The target is the DUF3850 domain-containing protein from Fusobacterium.

Target sequence: MKQVITFKSNPDYYEKEKLGLKCNTVRVFELCDDREYILRDIMSEEIKKEDVVLKIENNETGETFERMISDLTFFATNGVEIYVISWIHKDEVV

Starting binder, the first parent sequence: SLRERLVQALYKVAEEALVEYANTGSKEALENAMQLLSVAADLKNGRAIIVYDPDKDEIRIVSENSGEVNPEKLSKALKVFKAQQ

Predicted starting complex, target first:
Amino acid sequence: MKQVITFKSNPDYYEKEKLGLKCNTVRVFELCDDREYILRDIMSEEIKKEDVVLKIENNETGETFERMISDLTFFATNGVEIYVISWIHKDEVV
Amino acid sequence: SLRERLVQALYKVAEEALVEYANTGSKEALENAMQLLSVAADLKNGRAIIVYDPDKDEIRIVSENSGEVNPEKLSKALKVFKAQQ
């Protein structure tokens, strides 16, 4: 069973992200955000990134799409913690 | 590699901007750091290329997302990049 983390995007970013023109998002979290805990578990190898679903939501329409995380980079300096979350654009082909 | 060195230069400048944000609360500094990290991610993930412009003897970054990355946003990172040779 895969865990899902959802990030909201403004419509302009959502369209670029959905179309594969933008394949990363950079996030800072407030304290006690469950998504941050999941990202830290990926970095510590407590869970595999393949077991997490990245969901991107248009914050005006509620439309969503899903991707798998291909890369996760973390920076912490002077109490600021920032995550760079990347995915690969995929067309569904069966 | 030259790509990896440029990514590290972008990381260094982004970290300097994050220190500025932490010390001053400047949202502009935070936004600058986030933009640099996004460009670094594109380079790291093969979604941007490094282009040498022989007419101006300068390095540019061209992203799939937005075309050429604004050279003014990159100037500090390019200085770090060149100094690491």

Every structure and every effect described here is computed: a structure prediction model scores the interface, and no experiment has confirmed any of it.

## S38A + R47N

This variant pairs a change in the binder's second helix with one in the loop that follows it, and together they are predicted to be severely damaging. In the parent sequence, binder Ser38 hydrogen-bonds to target Asn24 through both its backbone and its side chain. Binder Arg47 hydrogen-bonds to the backbone of target Gly20 and rests against target Cys23. The variant's pose is too uncertain to read new contacts from. Alanine has no hydroxyl to offer Asn24, which may be part of the problem, but the two changes can't be separated here. The parent sequence stays.

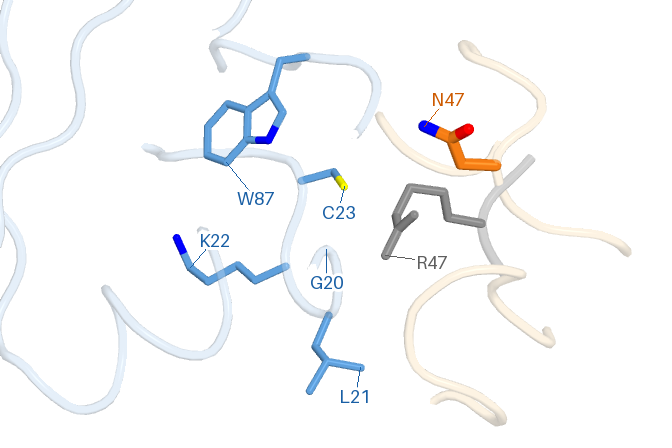
R47N in the binder loop, old side chain gray and new one orange, with target residues Gly20, Leu21, Lys22, Cys23 and Trp87 in blue. The close-ups each come from a single predicted structure, whose polar contacts are dashed; the text counts only contacts that most of the models share.

## M34N + K44E

Both changes sit in helix 2, and the pair is expected to hurt badly. Binder Met34 lies against target Val26, while binder Lys44 forms a salt bridge with target Asp71 and a hydrogen bond to target Thr73. Again the model gives no pose firm enough to show what replaces them. The likeliest trouble is charge: glutamate at 44 would set a negative group near the negative Asp71. How much M34N adds, we can't tell. The parent sequence is unchanged.

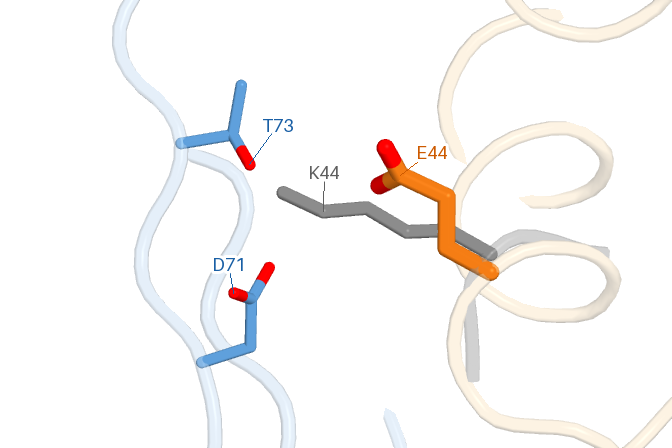
K44E, with the variant laid onto the earlier design's pose, near target residues Asp71 and Thr73.

## L30F

Here a leucine in helix 2 becomes phenylalanine, and the prediction is a large loss. That is surprising if we look only at the contact itself. Binder Leu30 merely grazes target Val28, whereas Phe30 settles firmly against it, and binder Glu15 also picks up contact with target Thr77. So the variant gains contacts and still falls far behind. The listed contacts don't explain why, and they remind us that more touching isn't always better. We keep the parent sequence.

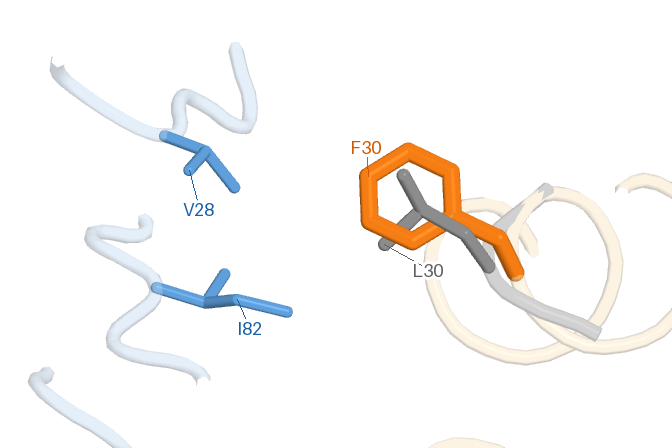
L30F in helix 2, shown with target residues Val28 and Ile82.

## L18F

This change is in helix 1, and it is predicted to be highly damaging. Binder Leu18 packs against target Thr77 and Ile82, and Phe18 keeps both of those contacts. The losses are next door: binder Tyr21 no longer packs on target Val80, and binder Leu37 lets go of target Ile82. One reading is that the larger ring holds its own place at its neighbors' expense. The parent sequence carries on as before.

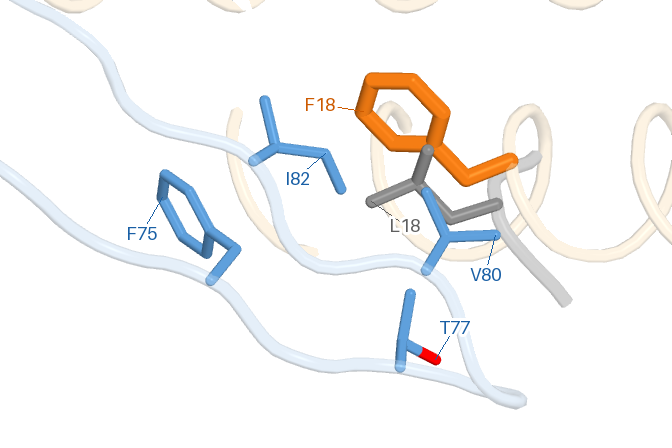
L18F in helix 1, surrounded by target residues Phe75, Thr77, Val80 and Ile82.

## R47Y

We return to the loop, this time with one change alone, and it is expected to hurt, though less drastically than the variants so far. Tyr47 still packs on target Cys23, as the arginine does. What disappears is the side chain's hydrogen bond to the backbone of target Gly20. Losing that polar contact is a plausible reason for the drop, and the aromatic ring doesn't appear to make up for it. The parent sequence keeps Arg47.

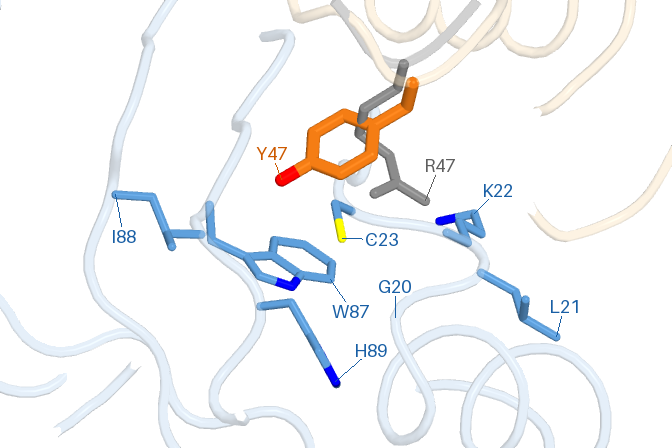
R47Y in the binder loop, with target residues Gly20, Leu21, Lys22, Cys23, Trp87, Ile88 and His89.

## A41T + N65E

One change falls in helix 2 and the other in a loop near the end of the binder; the combination is predicted to be strongly damaging. Binder Ala41 sits against target Asn24, and binder Asn65 against target Leu21. In the variant neither position can be placed with confidence. Threonine is bulkier than alanine, so crowding at Asn24 is possible, but N65E could equally be responsible. The parent sequence remains in place.

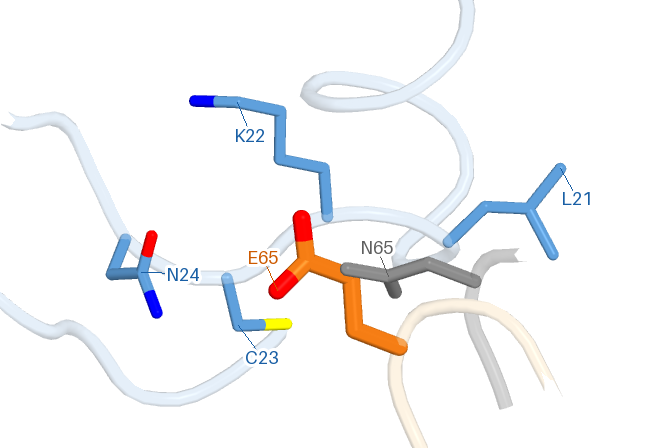
N65E in the later binder loop, near target residues Leu21, Lys22, Cys23 and Asn24.

## L37A

This variant trims a helix 2 side chain down to a single methyl group, and the change is expected to hurt. Binder Leu37 reaches a greasy cluster on the target: Val26, Phe75, Ile82 and Val84. Ala37 only brushes Ile82 and Val84. Elsewhere, binder Tyr11 gains contact with target Thr73, and binder Val19 with target Thr77, but these don't rescue the variant. The simplest inference is that alanine is too small to cover this hydrophobic patch. Leu37 stays in the parent sequence.

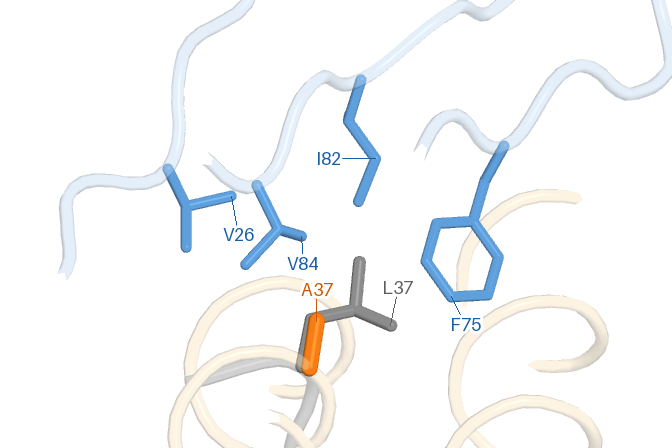
L37A in helix 2, facing target residues Val26, Phe75, Ile82 and Val84.

## E15P + N65D

Now a helix 1 change joins another at loop position 65, and the pair is predicted to be damaging. At position 15 little changes on paper: glutamate and proline both make only slight contact with target Phe75 and Thr77. At 65, the binder's new aspartate trades its packing on target Leu21 for a salt bridge with target Lys16 and packing on target Lys22. That looks attractive, yet the variant loses. Proline tends to disrupt helices, which may outweigh the gain, though the pair doesn't prove it. The parent sequence holds.

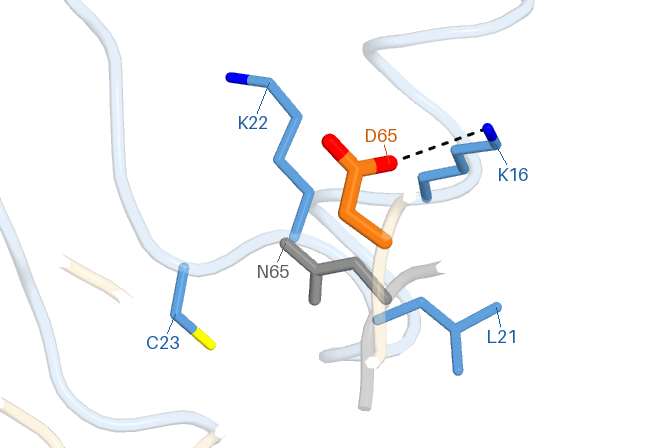
N65D in the binder loop, with target residues Lys16, Leu21, Lys22 and Cys23.

## L18Y + R47I

Two positions we've already visited change together, and the pair is predicted to be tolerated, with essentially no net effect. Binder Tyr18 keeps target Thr77 and Ile82 and adds Phe75. Ile47 keeps Cys23 but gives up the hydrogen bond to Gly20's backbone.

Around them the contacts reshuffle. Binder Asp42 bonds to the backbone of target Cys23, Glu64 packs on target Leu21, and Glu68 bonds to target Tyr13. Meanwhile binder Leu37 loses Val26, Lys44 loses its hydrogen bond to Thr73, and Asn65 loses Leu21. Gains and losses may simply cancel. With no advantage to carry forward, the parent sequence is retained.

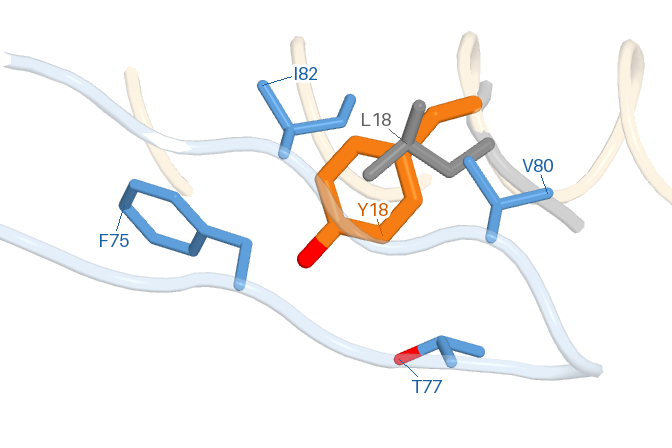
L18Y in helix 1, with target residues Phe75, Thr77, Val80 and Ile82.

## N45R

Near the end of helix 2, asparagine gives way to a long, charged arginine, and the effect is predicted to be heavily damaging. Binder Asn45 hydrogen-bonds to target Ser86. Arg45 instead bonds to target Ser70 and to the backbone of target Trp87, while packing on Ser86. Binder Glu15 also gains contact with Thr77. Against that, binder Leu37 loses Val26 and Ala41 loses Asn24. The bigger side chain may win its own contacts by disturbing the helix's other ones. We stay with the parent sequence.

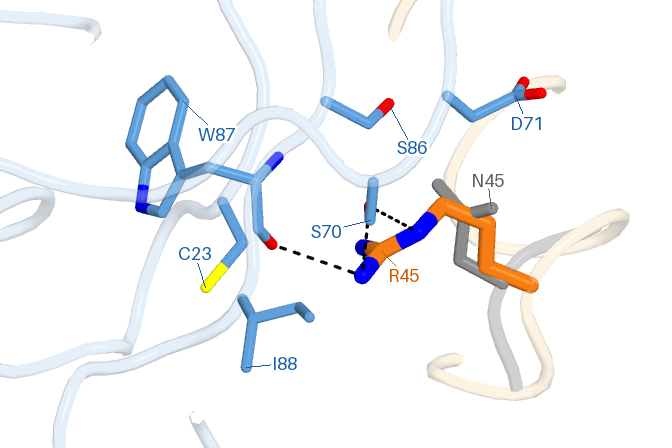
N45R in helix 2, with target residues Cys23, Ser70, Asp71, Ser86, Trp87 and Ile88.

## R47F

Loop position 47 now receives a phenylalanine, a change expected to hurt. Like Tyr47 earlier, binder Phe47 keeps its packing on target Cys23 and loses the hydrogen bond to the backbone of Gly20. A new contact between binder Glu15 and target Thr77 doesn't compensate. Phenylalanine's side chain can't form that kind of hydrogen bond, which fits the loss. Arg47 remains in the parent sequence.

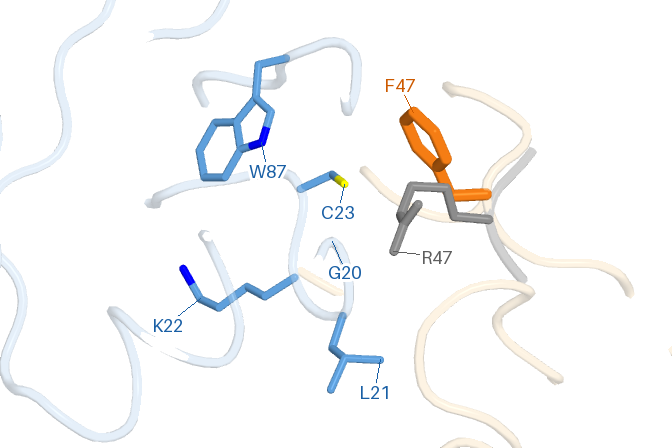
R47F in the binder loop, beside target residues Gly20, Leu21, Lys22, Cys23 and Trp87.

## M34I + L37F

Two hydrophobic residues in helix 2 are exchanged for two others, and together they are predicted to be advantageous. On the contact list nothing moves: binder Ile34 still packs on target Val26, and Phe37 still covers Val26, Phe75, Ile82 and Val84. Phenylalanine's larger, aromatic surface may fill the patch more fully, but the variant doesn't tell us which change matters, or whether both do. This pair becomes the new parent sequence.

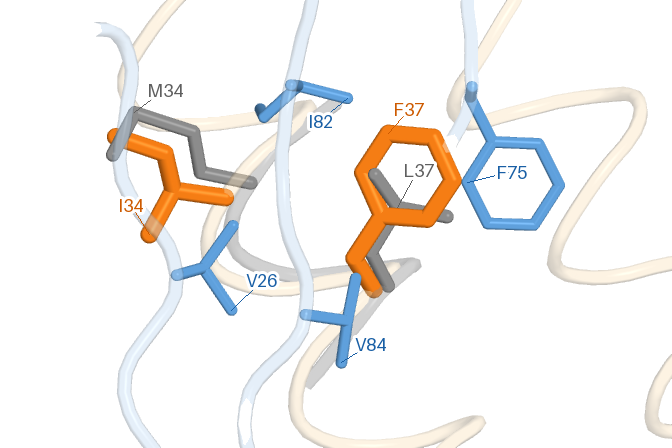
M34I and L37F in helix 2, against target residues Val26, Phe75, Ile82 and Val84.

## I61D

On the new parent sequence, a strand residue goes from greasy to negatively charged, and the change is predicted to be roughly neutral. Neither binder Ile61 nor Asp61 has a steady contact with the target, so a small effect at the interface makes sense. Binder Asp42 does gain a hydrogen bond to the backbone of target Cys23, without a visible benefit. The parent sequence isn't altered.

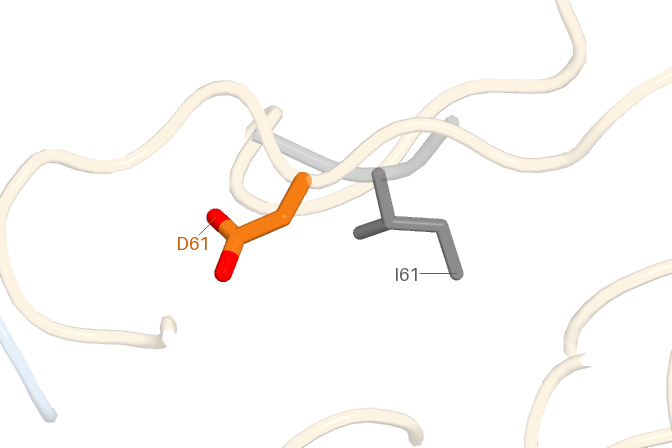
I61D in the binder's second strand, with the old binder laid onto the new pose and no target residue close enough to be drawn.

## A41F

The small helix 2 residue beside target Asn24 becomes a large aromatic one, and this is expected to be very damaging. Binder Ala41 packs on Asn24; for Phe41 the model offers no dependable placement. A natural inference is that the ring is too big for the space alanine occupies. The parent sequence keeps Ala41.

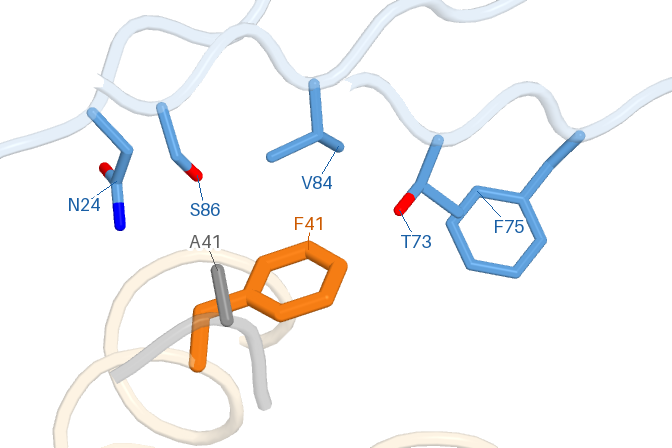
A41F in helix 2, with target residues Asn24, Thr73, Phe75, Val84 and Ser86.

## Y11F

This helix 1 change removes just one hydroxyl group, and it is predicted to be damaging. Both binder Tyr11 and Phe11 pack on target Phe75, so the contacts we can list don't account for the drop. The missing hydroxyl is the only chemical difference, but its role isn't visible here. Tyr11 stays in the parent sequence.

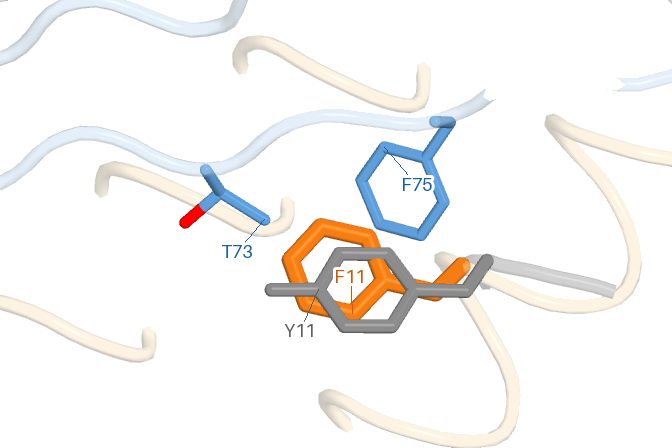
Y11F in helix 1, close to target residues Thr73 and Phe75.

## E15Q

Also in helix 1, a charged glutamate becomes its neutral amide counterpart, and the change is expected to help. Binder Glu15 packs on target Phe75. Gln15 keeps that contact and adds a hydrogen bond to target Thr77. Since this is a single change, the benefit belongs to it, and the added bond is a reasonable explanation. E15Q joins M34I and L37F in the parent sequence.

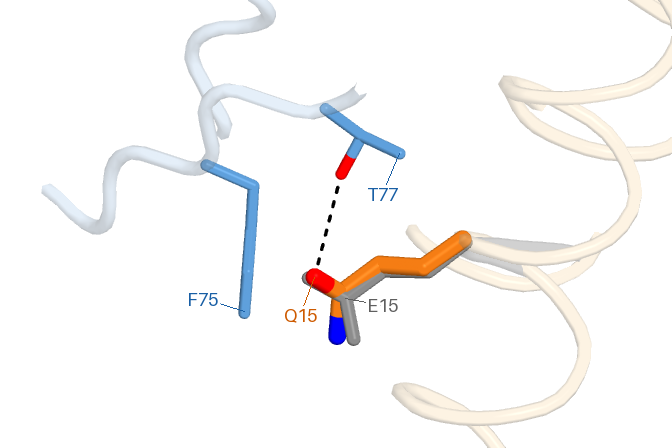
E15Q in helix 1, with target residues Phe75 and Thr77.

## A41F, on the updated parent

The same alanine-to-phenylalanine change is tried again, now alongside Gln15, and it is once more predicted to be severely damaging. Binder Ala41's packing on target Asn24 gives way to an unreliable pose. Bulk remains the plain suspect, and the new glutamine doesn't relieve it. The parent sequence stands.

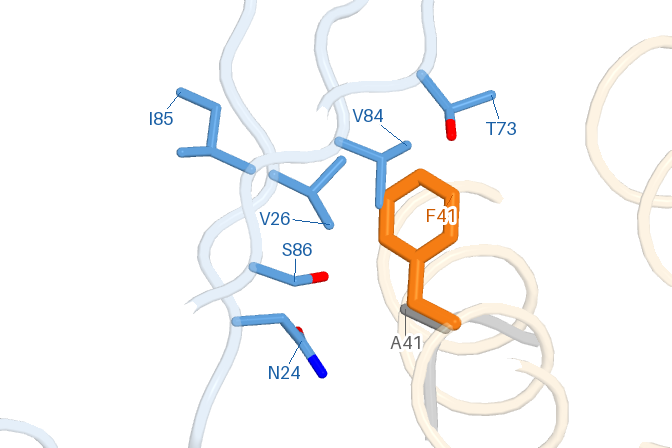
A41F, with the variant laid onto the earlier design's pose, near target residues Asn24, Val26, Thr73, Val84, Ile85 and Ser86.

## The best design and what it teaches

The overall best is the parent sequence we now hold, carrying E15Q + M34I + L37F, and it is predicted to be far better than the starting binder.

Final sequence: SLRERLVQALYKVAQEALVEYANTGSKEALENAIQLFSVAADLKNGRAIIVYDPDKDEIRIVSENSGEVNPEKLSKALKVFKAQQ

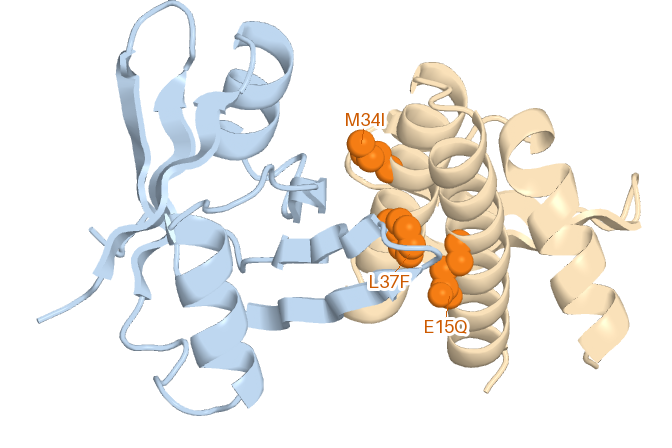
The whole final complex, with the target in pale blue, the binder in pale orange and the side chains that differ from the start as orange spheres.

What does this target want? The predictions favor a greasy center: binder positions 34 and 37 facing target Val26, Phe75, Ile82 and Val84. Position 37 needs size, since alanine hurts; phenylalanine there works alongside isoleucine at 34, though their shares are unknown. Leucine suits position 18. Phenylalanine there is harmful, while tyrosine was neutral only in company with R47I.

Around that center, polar partners matter. Glutamine at 15 is favored for reaching Thr77, and tyrosine at 11 over phenylalanine. Keep asparagine at 45, by Ser86, rather than a long arginine. Lysine at 44 matches the negative Asp71, and serine at 38 suits Asn24, although the changes tested at both came in pairs. Arginine at 47 beats either aromatic tried alone; isoleucine's own effect is unresolved.

Finally, keep position 41 small, because phenylalanine fails there on both parents, and avoid phenylalanine at 30. Position 61, away from the target, appears freer to vary.